Editing a minibinder against a Synechococcus DUF4332 protein

The binder covered a surface made of several helices and their neighbouring loops, where a hydrophobic patch of leucines and a phenylalanine lay among many arginines, beside a proline-rich stretch near the N terminus. The target was a DUF4332 domain-containing protein from Synechococcus sp. RSCCF101, or possibly one domain of it.

Target sequence: MPRLPPTYRHEQEVLEAAGIRSWSRLAALADRDLDRLSAAGLATAARLRRLRGQARMMAETGLPHEVAALLLHAGIPDAASLAAARPQDLVTQVGRLRRRLFRGAGGTPDLQQARSWIAAAHSGRIRSQSRPPN

The starting 88-residue minibinder: MSESEKLFREMSKLSKEDLEEFQEIIFDSLEEFLKNNSPSEESYIRFILRSFEKFVKKNPVKPSSNPERAEEVLMDFDDEYKDYSLDQ

The predicted pose of the binder on its target:
């Protein structure tokens, strides 16, 4: 697991102290583990849950952390939601985020990119079941 | 051009290493600003932009193109803003 941004410095401290040094280990934590890690000190369950969501997205999709963070920040909370998303809705959600953060510097909707992210959610986490129709 | 758009475009011209250094250097000041001023989103972005301009003037930066990294850093700053706003 790479060094977390300074925003998460307290969360990094408690994760390291608990021997959690990989995205896969973070993804595996249950809610009770996050409550325990945030019970005393400055780390918060909310920030730990945010990091775990990113880790779970990565584990289930194989997408890089930058994309997992973008998707969660845009309001796509997990790989199941990503897999169920319509490509145009995903483009709209990411575009809204970019307009909010960059005020008019939002990217042109990229339907191909949205389909690629959705496909990653199907491929990385999909059981041996038949593919959904169309 | 808005201040957030200017910030993103200028940050996008830095190397990953310089963006990481900026993020590290500004953090204590950013946290202090949030705690002491309860700023609007506009004031927060302006503070970051002014800090960025000082950083670039003080530190020779390598020209590059990293809009994905710049976006990630700005999302981290937004997370910090939201955490302090929710605590209010």
């Amino acid at each position: 697991m790479p060094r977390l941004p300074p925003t998460y410095r307290h969360e990094q401290e408690v994760l390291e102290a608990a021997g959690i040094r990989s995205w896969s280990r973070l993804a595996a934590l249950a809610d009770r583990d996050l409550d325990r890690l945030s019970a005393a000190g400055l780390a918060t369950a909310a920030r730990l849950r945010r990091l775990r969501g990113q880790a779970r997205m990565m584990a289930e999709t194989g997408l890089p952390h930058e994309v997992a963070a973008l998707l969660l920040h845009a309001g796509i909370p997990d790989a199941a939601s990503l897999a169920a998303a319509r490509p145009q809705d995903l483009v709209t959600q990411v575009g809204r985020l970019r307009r909010r953060l960059f005020r008019g510097a939002g990217g042109t909707p990229d339907l191909q990119q949205a389909r690629s992210w959705i496909a990653a959610a199907h491929s990385g986490r999909i059981r041996s079941q038949s593919r959904p129709p169309n | 051009m808005s201040e957030s758009e200017k910030l993103f475009r200028e940050m996008s011209k830095l190397s990953k290493e310089d963006l990481e250094e900026f993020q590290e250097i500004i953090f204590d000041s950013l946290e202090e600003f949030l705690k002491n001023n309860s700023p609007s989103e506009e004031s927060y972005i302006r503070f970051i932009l002014r800090s960025f301009e000082k950083f670039v003037k003080k530190n020779p930066v390598k020209p590059s193109s990293n809009p994905e990294r710049a976006e990630e850093v700005l999302m981290d700053f937004d997370d910090e803003y939201k955490d302090y706003s929710l605590d209010q």

All complexes were modelled, so the structures and binding outcomes are predictions, not measurements. Each design was made from and compared with the reference, the best design up to that point, beginning with the starting sequence. Edits always refer to binder residues.

Design 1 combined F8E in helix 1 with D78E in helix 4, and predicted binding was reduced. F8 had rested on target F102, while D78 had hydrogen-bonded to target H73, touched L101 and paired with R100. The variant could not be placed reliably. A charge beside F102 or an overlong acid at 78 could have been responsible.

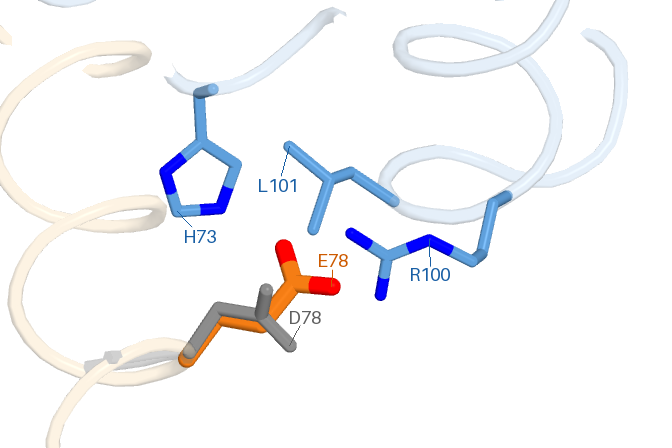
D78E placed on the reference pose near target H73, R100 and L101, with the old side chain gray, the new one orange and target residues blue. Dashes in these pictures mark polar contacts in a single prediction; the text counts only contacts that most of the models share.

Design 2 made R69K and M75L in helix 4, and predicted affinity was higher. Position 69 had no lasting contact in either form. Leucine at 75 kept methionine's contacts with target L70 and H73 and exchanged A69 for L101, so it may have suited the hydrophobic patch better. Although binder S2 and E41 lost contacts with target arginines, this became the reference.

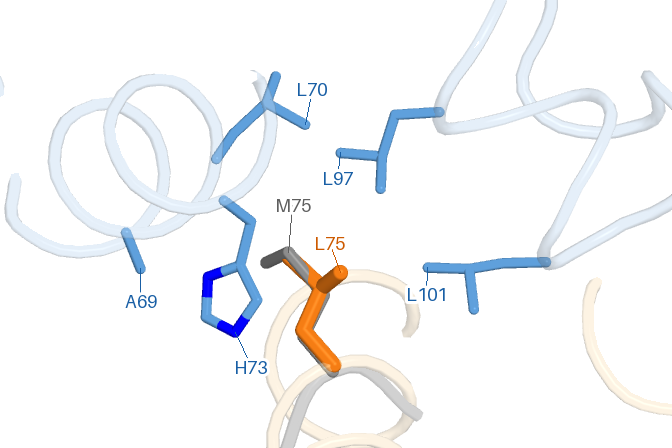
M75L with target A69, L70, H73, L97 and L101.

Design 3, with E71F alone in helix 4, underperformed in silico. The glutamate had formed a salt bridge with target R98 and lain against F102. Phenylalanine touched target L70, L97, R98 and L101, but the bridge was gone and binder L75 lost contact with L70. The added hydrophobic packing apparently did not repay those losses.

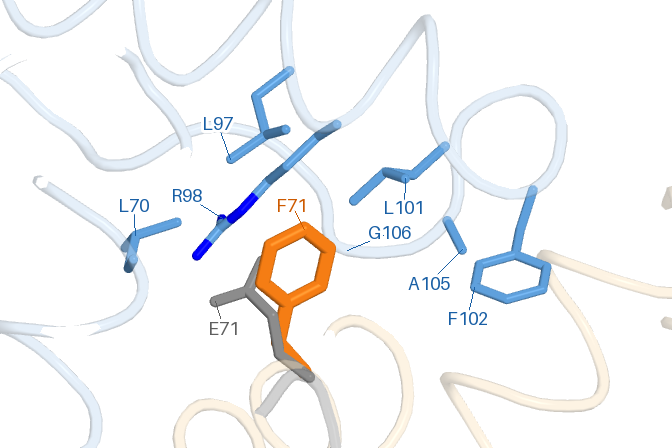
E71F among target L70, L97, R98, L101 and F102.

In design 4, F27T in helix 2 was predicted to be advantageous. The ring had spanned target P6, T7 and R9, whereas threonine reached only P6. Elsewhere, binder D78 regained its hydrogen bond to target H73, while E72 and E80 lost polar contacts. The smaller side chain may have let the binder settle differently, though the contacts gave no clear explanation. This became the reference.

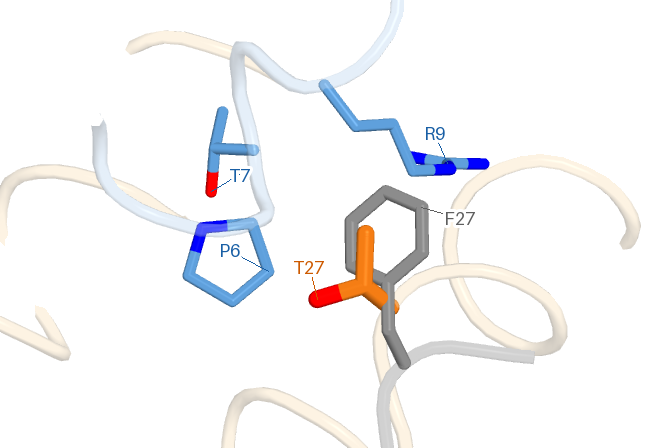
F27T beside target P6, T7 and R9.

Design 5 brought together R9Q, E41L and E71N, and the modelled interface deteriorated sharply. In helix 1, the edited position 9 no longer touched target A105, and F8 lost F102. L41, in helix 3, leaned on target R100. N71 hydrogen-bonded to target R98 but gave up the salt bridge and the F102 contact. Poorer coverage of F102 and the lost charge pair were both plausible causes.

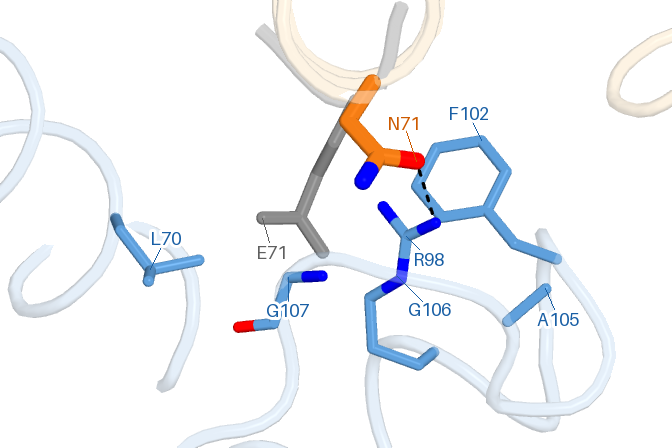
E71N near target L70, R98 and F102.

With L75Q, D76A and K82Y, all in helix 4, design 6 had much lower predicted affinity and no dependable binding mode. L75 had sat against target L70, H73 and L97, D76 had touched P5, and K82 had been near the like-charged R100. Putting a polar amide into the leucine patch seemed the likeliest problem, but the edits were not separated.

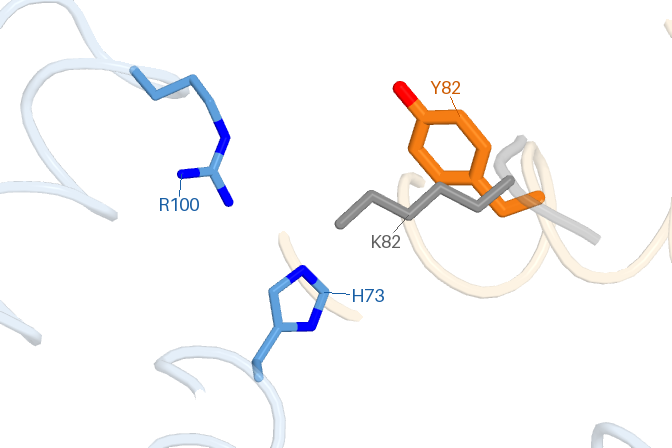
K82Y placed on the reference pose near target H73 and R100.

Design 7 introduced D28E, E68L and E72V, and predicted binding was improved. In helix 4, leucine gave position 68 new contacts with target E66 and L70. Valine at 72 still touched E66 but removed a negative charge from beside it, and binder K69 now formed a salt bridge with that glutamate. In helix 2, position 28 went from a salt bridge with target R9 to simple packing, and elsewhere binder D78 lost H73. Less repulsion and more nonpolar contact probably outweighed these losses. All three edits entered the reference.

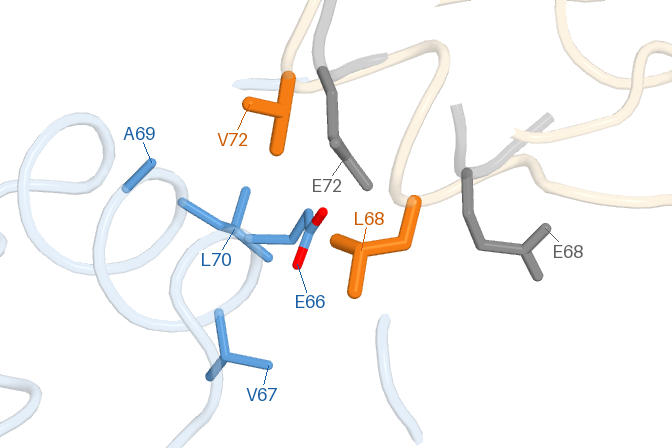
E72V and E68L with target E66, V67, A69 and L70.

Design 8 carried T27H, L68A and E71Q and underperformed badly in silico, leaving its position on the target uncertain. T27 had touched target P6 and T7, L68 had covered E66 and L70, and E71 had paired with R98. Returning a ring to 27, shortening 68 and neutralising 71 could each have contributed.

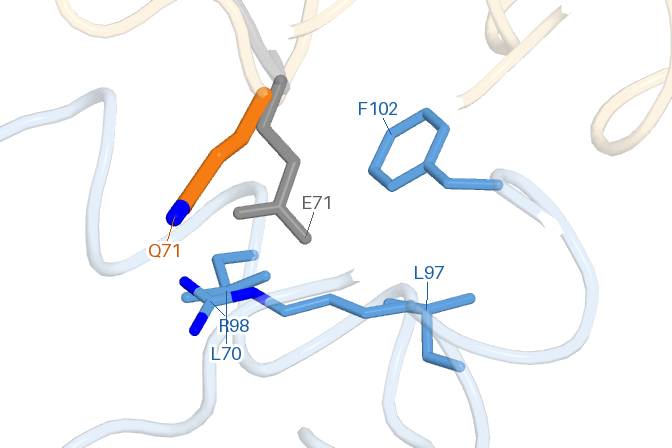
E71Q placed on the reference pose near target L70, L97, R98 and F102.

In design 9, the single edit S4A in helix 1 was predicted to be severely damaging. The serine had hydrogen-bonded to the backbone of target L101, and without its hydroxyl no reliable complex emerged. That small polar contact may have helped to position helix 1.

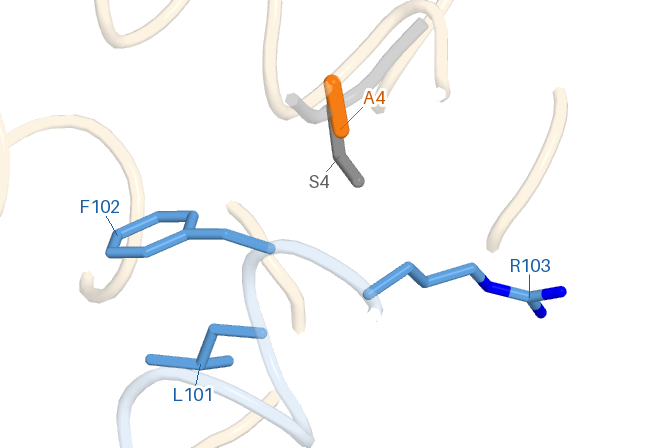
S4A placed on the reference pose beside target L101, F102 and R103.

For design 10, with F8Y, T27S and L75I, predicted binding was greatly reduced, and the binder found no settled placement. F8 had met target F102, T27 had met P6 and T7, and L75 had contacted L70, H73, L97 and L101. An added hydroxyl, a missing methyl and a shifted branch are modest changes, which suggested that at least one site was sensitive to exact shape.

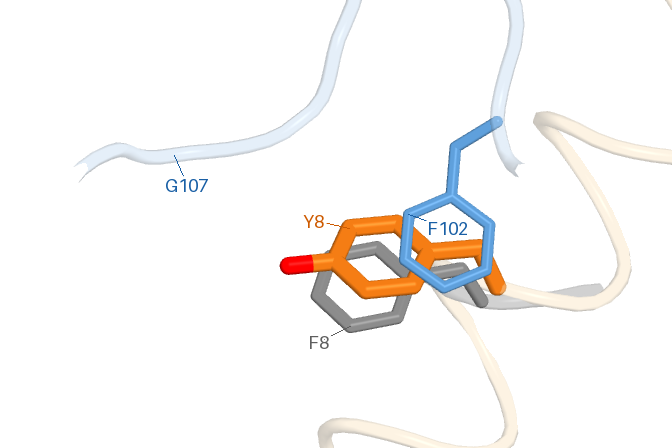
F8Y placed on the reference pose near target F102 and G107.

Design 11 combined E20L, L68E and E71S, and predicted affinity was far lower, with no trustworthy model of the complex. E20, in helix 2, had only grazed target R3. The other edits returned an acid to the neighbourhood of target E66 and removed the partner of R98, making them the more likely culprits.

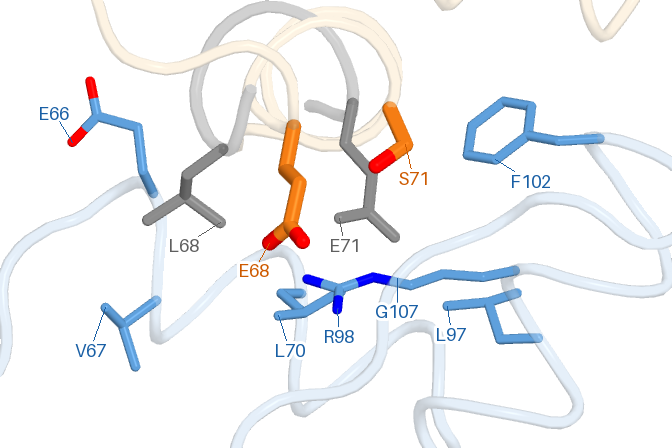
E71S and L68E placed on the reference pose near target E66, L70, R98 and F102.

Design 12, with E20M, E31R and E80D, outperformed the reference in silico. Methionine made a fuller contact with target R3. In helix 2, R31 gave up the glutamate's salt bridge with target R9 but hydrogen-bonded to T7, including its backbone, despite lying near the positive R47. In helix 4, D80 turned marginal contacts into a hydrogen bond with target T7 and a salt bridge with R47. This network plausibly compensated for contacts lost by binder D76, F77 and D79. The design became the reference.

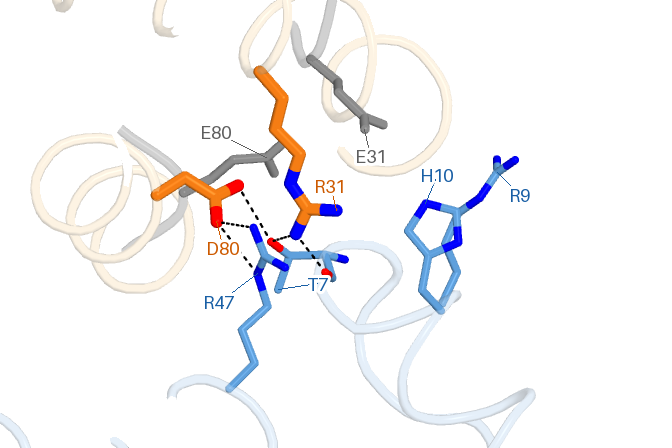
E31R and E80D with target T7, R9, H10 and R47.

Design 13 made M20E, E24K and E71L, and the modelled interface deteriorated markedly. Position 20 let go of target R3. Lysine at 24, in helix 2, still touched target P6 but forfeited salt bridges to R3 and R9. L71 kept the packing on target L70, R98 and F102 without the charge pair. Binder K16 gained a bridge to target E66, while L68, L75 and D80 each lost a contact. Removing acids that faced arginines probably mattered.

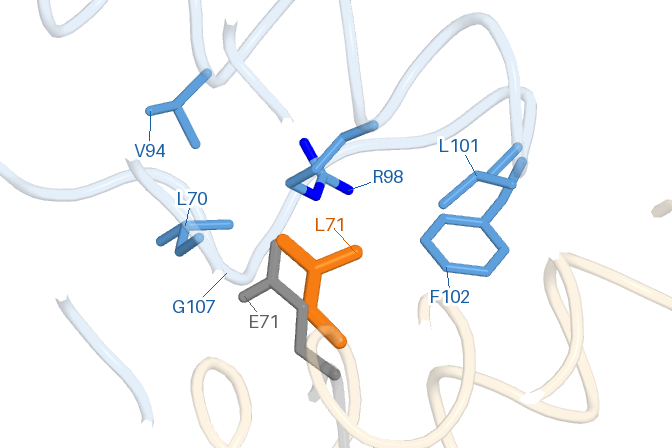
E71L among target L70, R98, L101 and F102.

Together, S2P, M20F and E24Y were predicted to be highly damaging in design 14, whose binding mode remained unresolved. S2, in the binder's opening loop, had touched target R103, M20 had lain along R3, and E24 had bridged R3 and R9. The lost charge, the two bulky rings or the rigid proline could have been to blame.

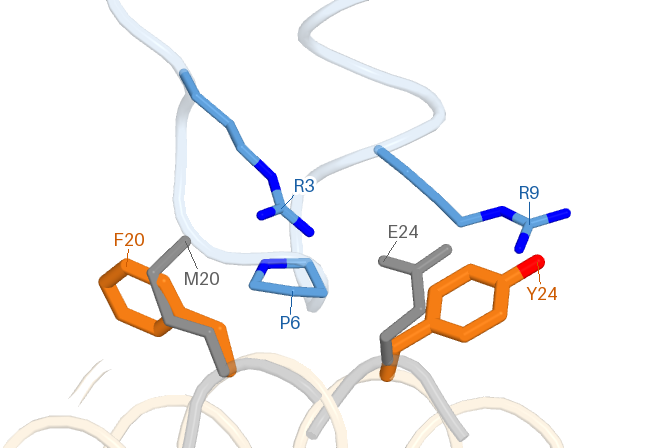
E24Y and M20F placed on the reference pose near target R3, P6 and R9.

Design 15 paired R9H with V72A, and predicted affinity was much lower. No convincing complex formed. Binder R9 had only brushed target A105, whereas V72 had fitted against E66 and A69. Alanine may have been too small to fill that space, although an effect of the histidine could not be excluded.

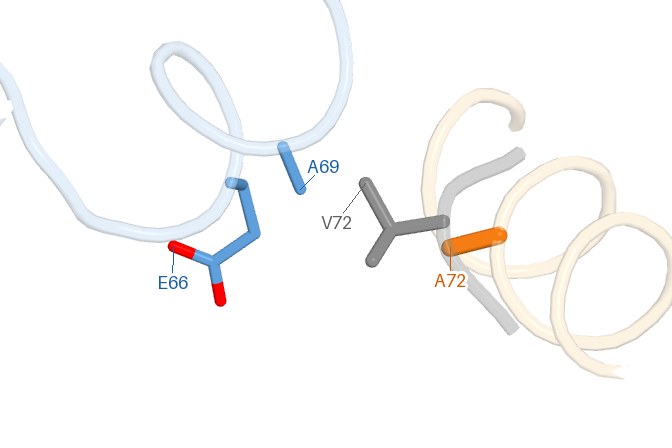
V72A placed on the reference pose beside target E66 and A69.

With F8W and D80S, design 16 underperformed by a wide margin in silico. Tryptophan kept target F102 and G106 but lost A105. Serine at 80 lost the salt bridge to target R47 and the hydrogen bond to T7, and binder R31 also lost a bond to T7. Binder D76 and D79 recovered contacts with target P5 and Y8, apparently too little to offset the weakened network.

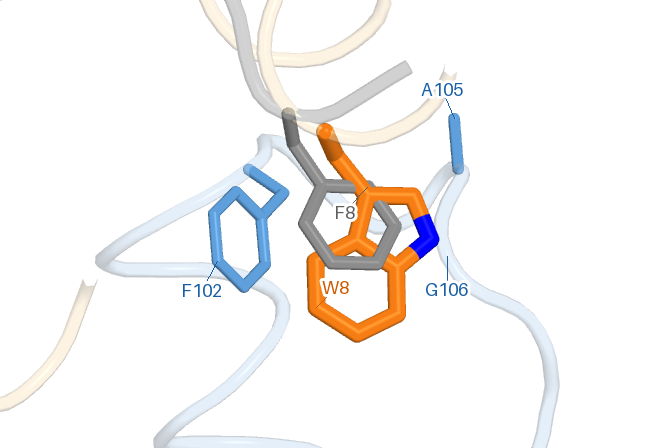
F8W with target F102, A105 and G106.

Design 12 was the best overall, with a confidently modelled interface and far higher predicted affinity than the start. It carried E20M, F27T, D28E, E31R, E68L, R69K, E72V, M75L and E80D.

Final sequence: MSESEKLFREMSKLSKEDLMEFQEIITESLREFLKNNSPSEESYIRFILRSFEKFVKKNPVKPSSNPLKAEVVLLDFDDDYKDYSLDQ

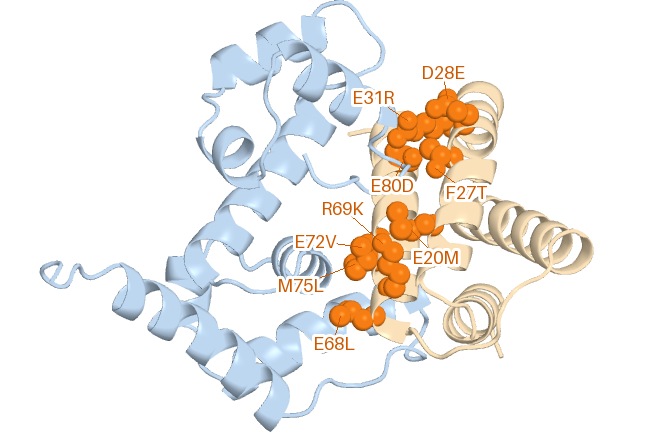
The final complex, with the target pale blue, the binder pale orange and side chains that differ from the start as orange spheres.

The predictions favored a binder whose helix 4 laid nonpolar side chains on the target's hydrophobic patch: leucine at 75 against L70, L97 and L101, leucine at 68 and valine at 72 near E66, and L74 joining F8 on F102. Around these, binder acids met target arginines, with E71 at R98, E24 at R3 and R9, E28 at R9, D78 at R100, D80 at R47, and D79 and D83 at R50. Binder K69 complemented target E66, M20 covered R3, and R31 and D80 hydrogen-bonded to T7.

Single edits supported threonine over phenylalanine at 27, glutamate over phenylalanine at 71 and serine over alanine at 4, although S4 had no steady contact in the final model. The other preferences were less certain, coming from combined edits or modelled contacts alone. On that evidence, the predictions argued against acids beside target E66, removing the acids at binder 24, 71 or 80, shrinking 68 or 72, and replacing F8 or L75 even with close relatives.